Side-chain swaps in a minibinder against a bacterial antibiotic biosynthesis monooxygenase

The starting design is a 64-residue minibinder that lays two helices against its target, a bacterial antibiotic biosynthesis monooxygenase. Computation, not experiment, supplies every structure here and every verdict on whether a swap strengthens, weakens or maintains binding.

Target sequence: MMTVVTHATLREGAEPEWDAAMRQRLMSVQGRAGFVRSQLLIPLDEPNGRVIIGTWLSRADWEAWHGDEAFCETRQRLDGLQEAPSETTWYEIITDYAPPGITQVAEKVVDRGRETARSIVGRLRGQQQA

Starting binder sequence: GLTPKQRDWVPLFFKFYLFDARREDPGASDAGARARAEDYLRDYARRYLSPEDLEEALRLVRQQ

The binder's first helix runs along a target helix. Trp9 rests on target Pro16, and Phe13 covers target Pro16, Asp19 and Ala20. Phe16 lies across target Ala20, Arg23, Gln24 and Met27, with a backbone hydrogen bond to that arginine. Binder Phe19 also meets Met27, while binder Asp20 forms a salt bridge with target Arg23.

From the second helix, Tyr44 packs against and hydrogen-bonds to target Asp19, and Arg47 leans on target Ile42. Tyr48 sits against target Glu15 and Pro16 and hydrogen-bonds to target Arg50.

All swaps are in the binder. Each candidate is built on the running best, initially the starting design, and compared with it.

1. The candidate carries Phe13→Leu and Tyr44→Lys. Predicted outcome: a large loss of affinity. No reliable bound structure emerges, so we can only reason from the old contacts. Both rings bordered target Asp19. Lysine could in principle pair with that acid, but neither new side chain offers a broad, flat packing surface. The two effects cannot be separated.

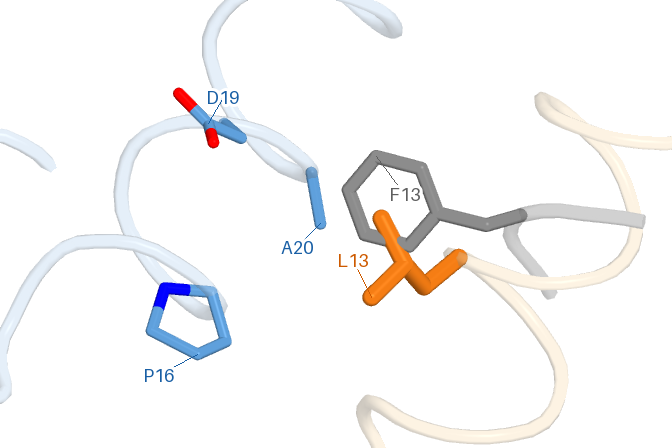
Phe13→Leu beside target Pro16, Asp19 and Ala20, with the old side chain gray, the new one orange and target residues blue, as in all the close-ups. The close-ups each come from a single predicted structure, whose polar contacts are dashed; some don't hold up in repeat predictions, and the text doesn't count them.

2. With Phe16→Gly and Arg47→Lys, the binder is predicted to hold the target far less firmly. Glycine only grazes target Arg23 and Met27, where the ring covered four residues, and Lys47 hardly reaches target Ile42. The binder shifts, bringing its Tyr17 onto target Arg23 and its Phe19 onto target Gln30, but these contacts evidently do not compensate.

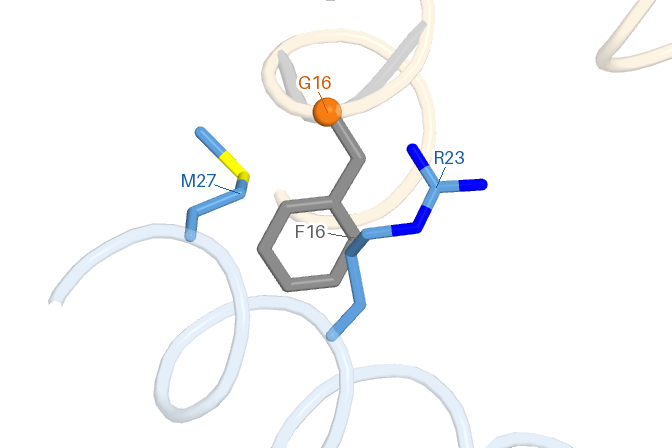
Phe16→Gly near target Arg23 and Met27, with the old binder laid onto the new pose.

3. Applied to the running best, Thr3→Ser with Leu12→Arg strongly disfavors predicted binding. The complex can no longer be modelled with confidence. Thr3 had no stable contact and Leu12 only brushed target Ala20 and Gln24, so lost contacts explain little. A positive charge may be unwelcome at position 12, although the loop swap could also contribute.

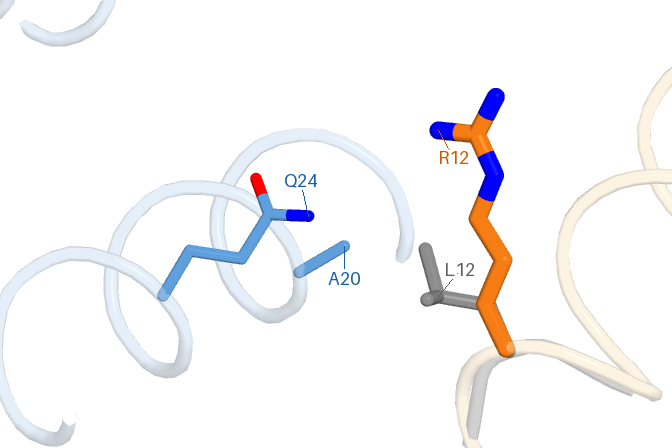
Leu12→Arg near target Ala20 and Gln24, with the variant laid onto the earlier design's pose.

4. The candidate carries Phe16→Met alone. Predicted outcome: a loss of affinity. Methionine keeps the packing on target Ala20, Arg23 and Gln24 and the backbone hydrogen bond, but loses target Met27 as the binder shifts. Hydrophobic character alone seems insufficient here: a rigid ring probably fills this surface better than a flexible chain.

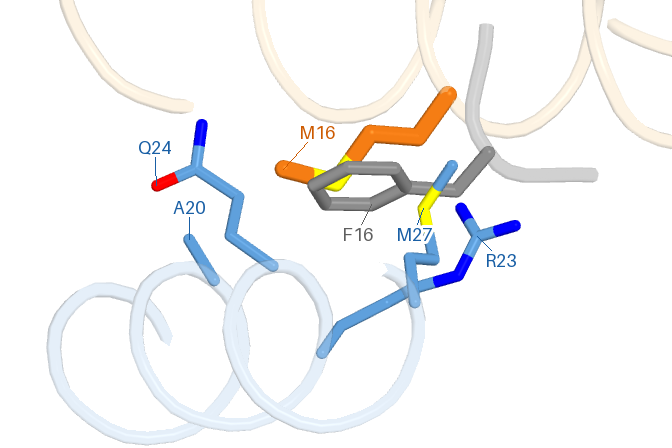
Phe16→Met among target Ala20, Arg23, Gln24 and Met27.

5. With Arg47→Gly, the binder is expected to hold the target much less firmly. The packing on target Ile42 disappears, and in the altered pose Gly47 merely skims target Gly122, Arg125 and Gln129. Binder Lys5 gains contact with target Glu17, but binder Tyr48 loses its hydrogen bond to target Arg50. Glycine both removes a side chain and tends to loosen a helix, which may explain why the neighbor suffers too.

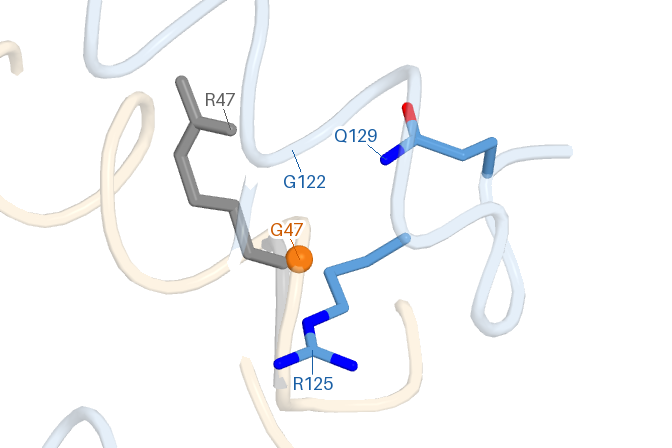
Arg47→Gly near target Gly122, Arg125 and Gln129, with the old binder laid onto the new pose.

6. Applied to the running best, Phe13→Trp with Arg47→Ala heavily disfavors binding in the model. No dependable pose is found. Tryptophan may be too bulky for the patch at target Pro16, Asp19 and Ala20, and alanine is probably too short to reach target Ile42. Either could be responsible.

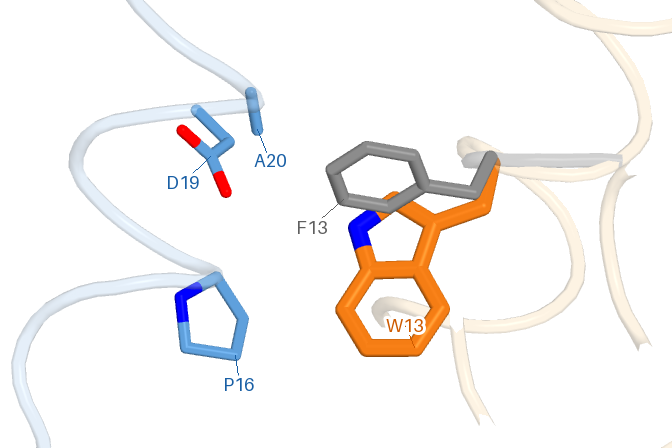
Phe13→Trp beside target Pro16, Asp19 and Ala20, with the variant laid onto the earlier design's pose.

7. The candidate carries Tyr17→Asp and Asp20→Ala. Predicted outcome: a steep loss of affinity. The binder's placement becomes uncertain. Alanine cannot keep Asp20's salt bridge to target Arg23, and an acid at position 17, where tyrosine lightly touched that arginine, apparently is no substitute. Salt bridges depend on geometry as well as charge.

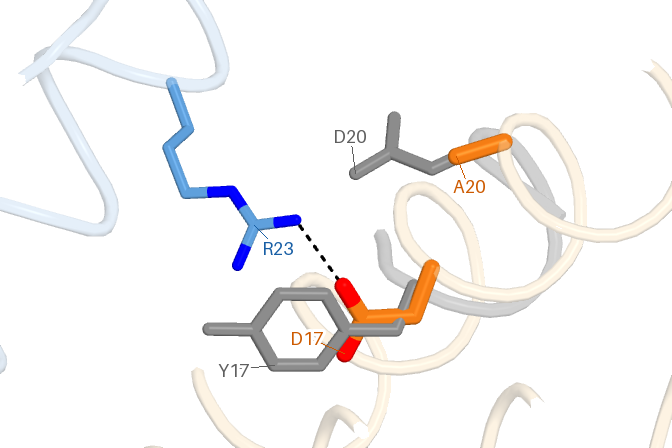
Asp20→Ala and Tyr17→Asp around target Arg23.

8. With Phe19→Gln and Asp20→Asn, the binder is predicted to hold the target less firmly. Glutamine makes only slight contact with target Met27, and asparagine, shaped like aspartate but neutral, finds no lasting partner. As the pose moves, binder Tyr17 packs against and hydrogen-bonds to target Arg23, while binder Phe16 leaves target Ala20. The exchange seems a poor return for a salt bridge and a hydrophobic contact.

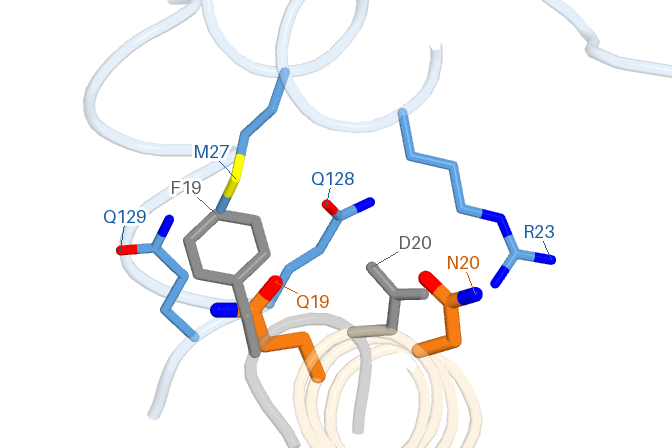
Asp20→Asn and Phe19→Gln with target Arg23, Met27, Gln128 and Gln129.

9. Applied to the running best, Leu12→Glu with Arg23→Lys favors predicted binding. Glu12 turns a marginal position into a salt bridge with target Arg77. Binder position 23 stays peripheral, brushing target Gln30 and now Gln129, and a shift brings binder Lys5 against target Glu17. The new charge pair is the likeliest cause, though it is not tested alone. Both swaps carry forward.

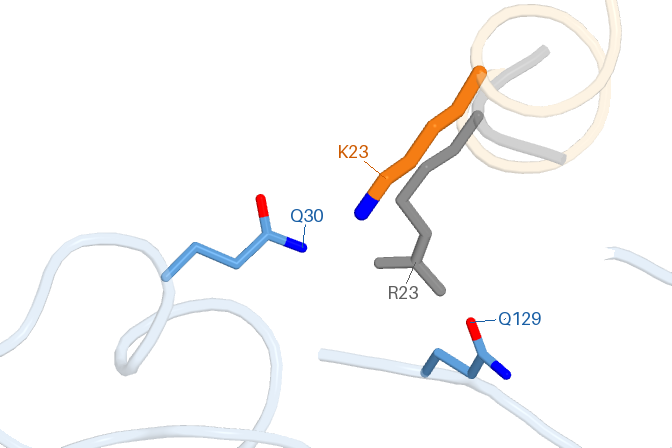
The binder's Arg23→Lys near target Gln30 and Gln129.

10. The candidate carries Trp9→Leu. Predicted outcome: a gain of affinity. Leucine keeps the contact with target Pro16 and adds target Glu17, while binder Lys5 loses its packing on that glutamate. The pose adjusts, suggesting that a more compact hydrophobic side chain lets the helix settle better. This becomes the running best.

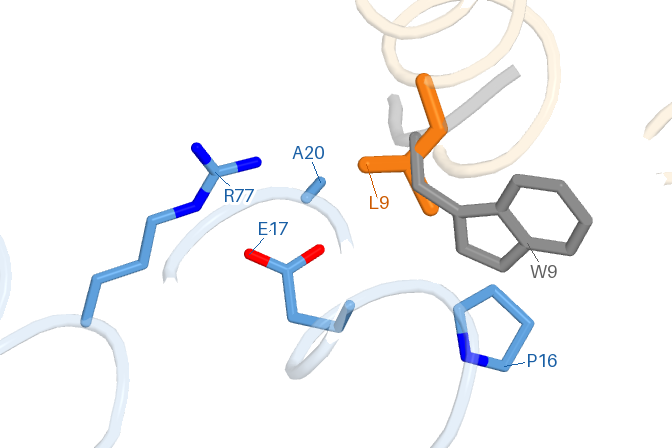
Trp9→Leu with target Pro16, Glu17, Ala20 and Arg77.

11. With Leu9→Gly and Phe13→Leu, the modelled binder holds the target far less firmly. Gly9 scarcely meets the surface, although Leu13 reaches the same three target residues as phenylalanine did. The binder moves: its Lys5 picks up target Ala14 and Leu81, and its Val10 picks up target Pro16. However, Phe16 loses its backbone hydrogen bond and Tyr48 comes off target Pro16. Shrinking two side chains on one helix face seems to unseat distant contacts.

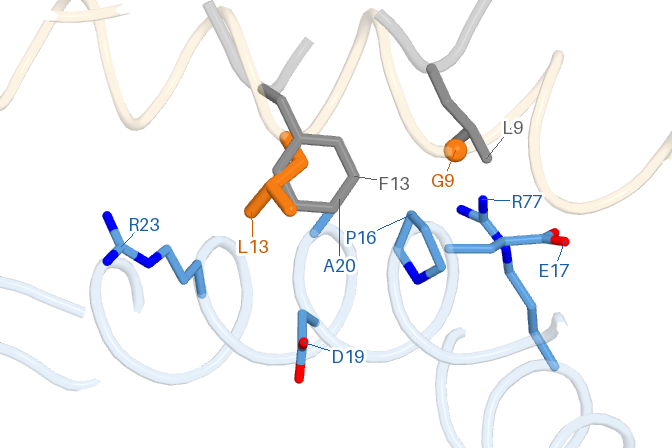
Phe13→Leu and Leu9→Gly with target Pro16, Glu17, Asp19, Ala20, Arg23 and Arg77.

12. Applied to the running best, Lys5→Glu with Asp25→Pro sharply disfavors computed binding. Neither new residue keeps a stable contact. In the running best, loop residue Asp25 forms a salt bridge with target Arg118, which proline cannot do. Glu5 may also be repelled by target Glu17. The pose changes, costing both the Glu12 salt bridge and Leu9's packing on target Glu17.

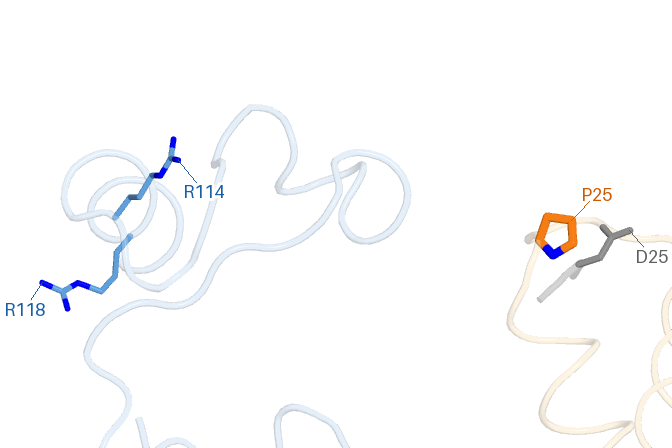
Asp25→Pro near target Arg114 and Arg118.

13. The candidate carries Phe13→Pro and Asp25→Glu. Predicted outcome: a large loss of affinity. There is no trustworthy complex to inspect. Glutamate preserves the loop's charge, so suspicion falls mainly on proline, which removes a central ring and lacks the backbone NH needed in mid-helix.

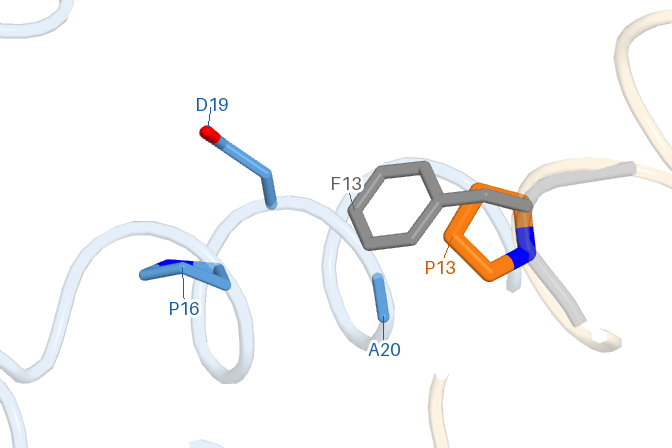
Phe13→Pro beside target Pro16, Asp19 and Ala20, with the variant laid onto the earlier design's pose.

14. With Phe19→Tyr, the binder is predicted to hold the target about as firmly. Despite a shift in pose, the ring still lies on target Met27, and the added hydroxyl gains no hydrogen bond to the target. Either ring appears to serve, and the running best keeps phenylalanine.

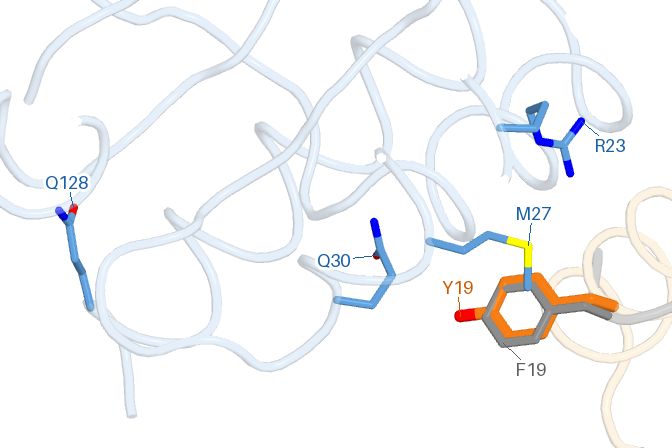
Phe19→Tyr with target Arg23, Met27, Gln30 and Gln128.

15. Applied to the running best, Lys5→Arg with Tyr40→Gly favors binding in the prediction. Where lysine only grazed target Glu17, arginine forms a salt bridge, despite lying near the like charge of target Arg77. Position 40 gives up a faint contact with target Gly122. Binder Leu9 also loses its packing on target Glu17, and binder Phe16 its packing on target Met27. The bridge plausibly outweighs these losses, but the swaps are not tested separately. Both carry forward.

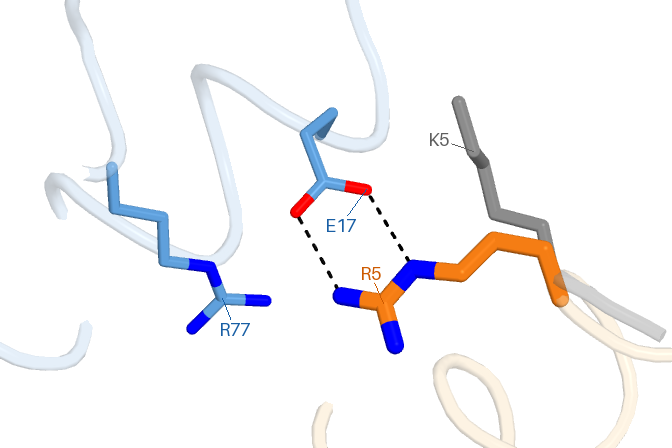
Lys5→Arg with target Glu17 and Arg77.

16. The candidate carries Arg5→Tyr. Predicted outcome: a severe loss of affinity. No convincing bound arrangement remains. Neutral tyrosine cannot form the salt bridge to target Glu17, and its ring may fit this charged patch poorly. This single swap supports the importance of position 5.

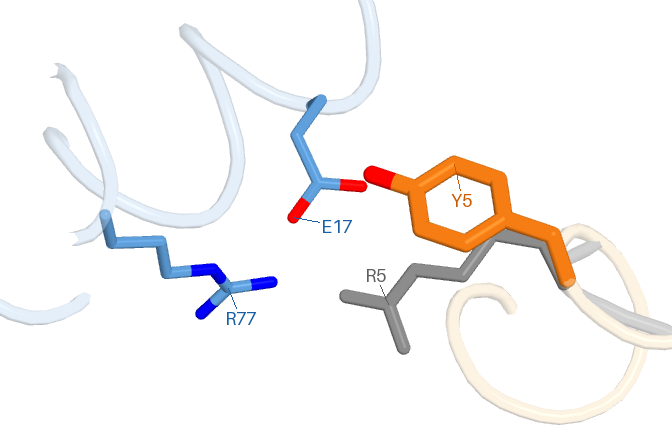
Arg5→Tyr near target Glu17 and Arg77, with the variant laid onto the earlier design's pose.

17. With Glu12→Lys and Tyr48→Asn, the binder is expected to hold the target much less firmly. Its position cannot be assigned with confidence. Lysine puts a positive charge where an acid paired with target Arg77. Asparagine is probably too short both to cover target Glu15 and Pro16 and to reach target Arg50. Either change could suffice.

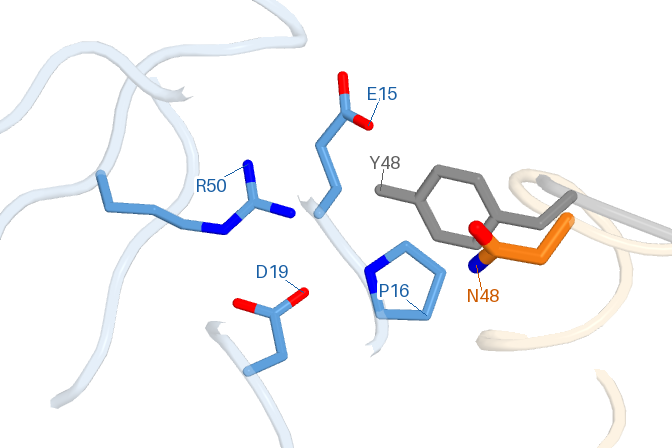
Tyr48→Asn with target Glu15, Pro16, Asp19 and Arg50, with the variant laid onto the earlier design's pose.

18. Applied to the running best, Arg5→Lys with Leu9→Tyr strongly disfavors predicted binding. Lysine keeps the charge but loses the salt bridge to target Glu17. Tyr9 packs on target Pro16 and Glu17, which leucine was by now only brushing, and hydrogen-bonds to the glutamate. Binder Phe16 also regains target Met27. Added contacts thus need not mean a better design: the lost bridge may matter more, or a large ring at position 9 may be costly.

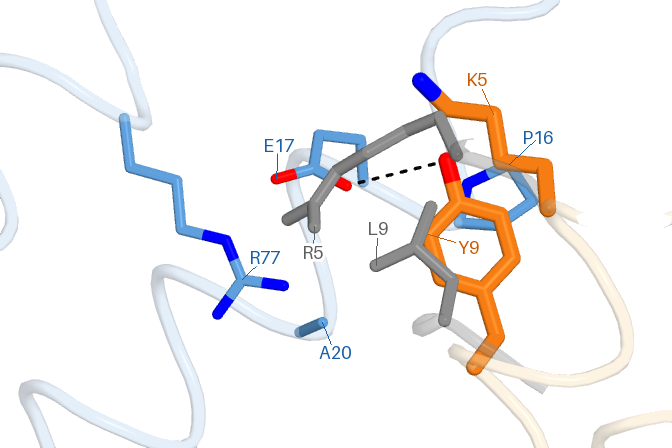
Leu9→Tyr and Arg5→Lys with target Pro16, Glu17, Ala20 and Arg77.

The best design overall is candidate 15, which combines Lys5→Arg, Trp9→Leu, Leu12→Glu, Arg23→Lys and Tyr40→Gly. Its interface is modelled with confidence, and it is predicted to bind far better than the starting design.

Final binder sequence: GLTPRQRDLVPEFFKFYLFDARKEDPGASDAGARARAEDGLRDYARRYLSPEDLEEALRLVRQQ

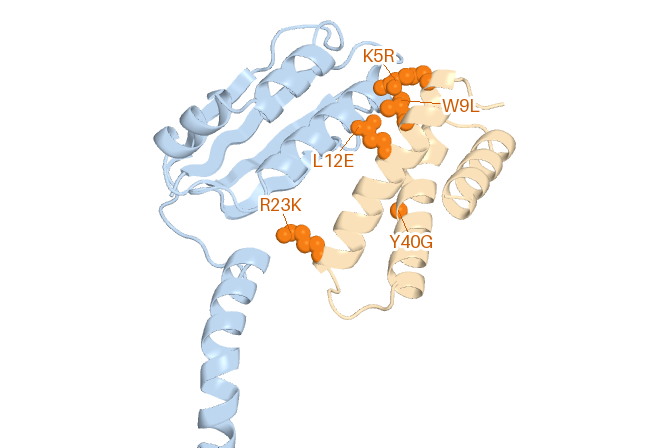
The whole final complex, with the target pale blue, the binder pale orange and side chains that differ from the start as orange spheres.

What does this target want from a binder? The predictions favor an aromatic core: Phe13 over target Pro16, Asp19 and Ala20, Phe16 over target Ala20, Arg23 and Gln24, and phenylalanine or tyrosine at position 19 against target Met27. The second helix adds Tyr44 and Tyr48, which combine packing with hydrogen bonds to target Asp19 and Arg50, respectively. Around this core, they favor matched charges: Arg5 for target Glu17, Glu12 for target Arg77 and Asp20 for target Arg23. At position 9, leucine is preferred to tryptophan.

Single swaps argue against tyrosine at binder position 5, methionine at 16 and glycine at 47, even though Arg47 is not among the final design's main contacts. Paired swaps suggest, less certainly, avoiding an acid at 5, a positive charge at 12, a neutral residue at 20, proline at 13 or 25, and replacement of the core rings with small or flexible side chains.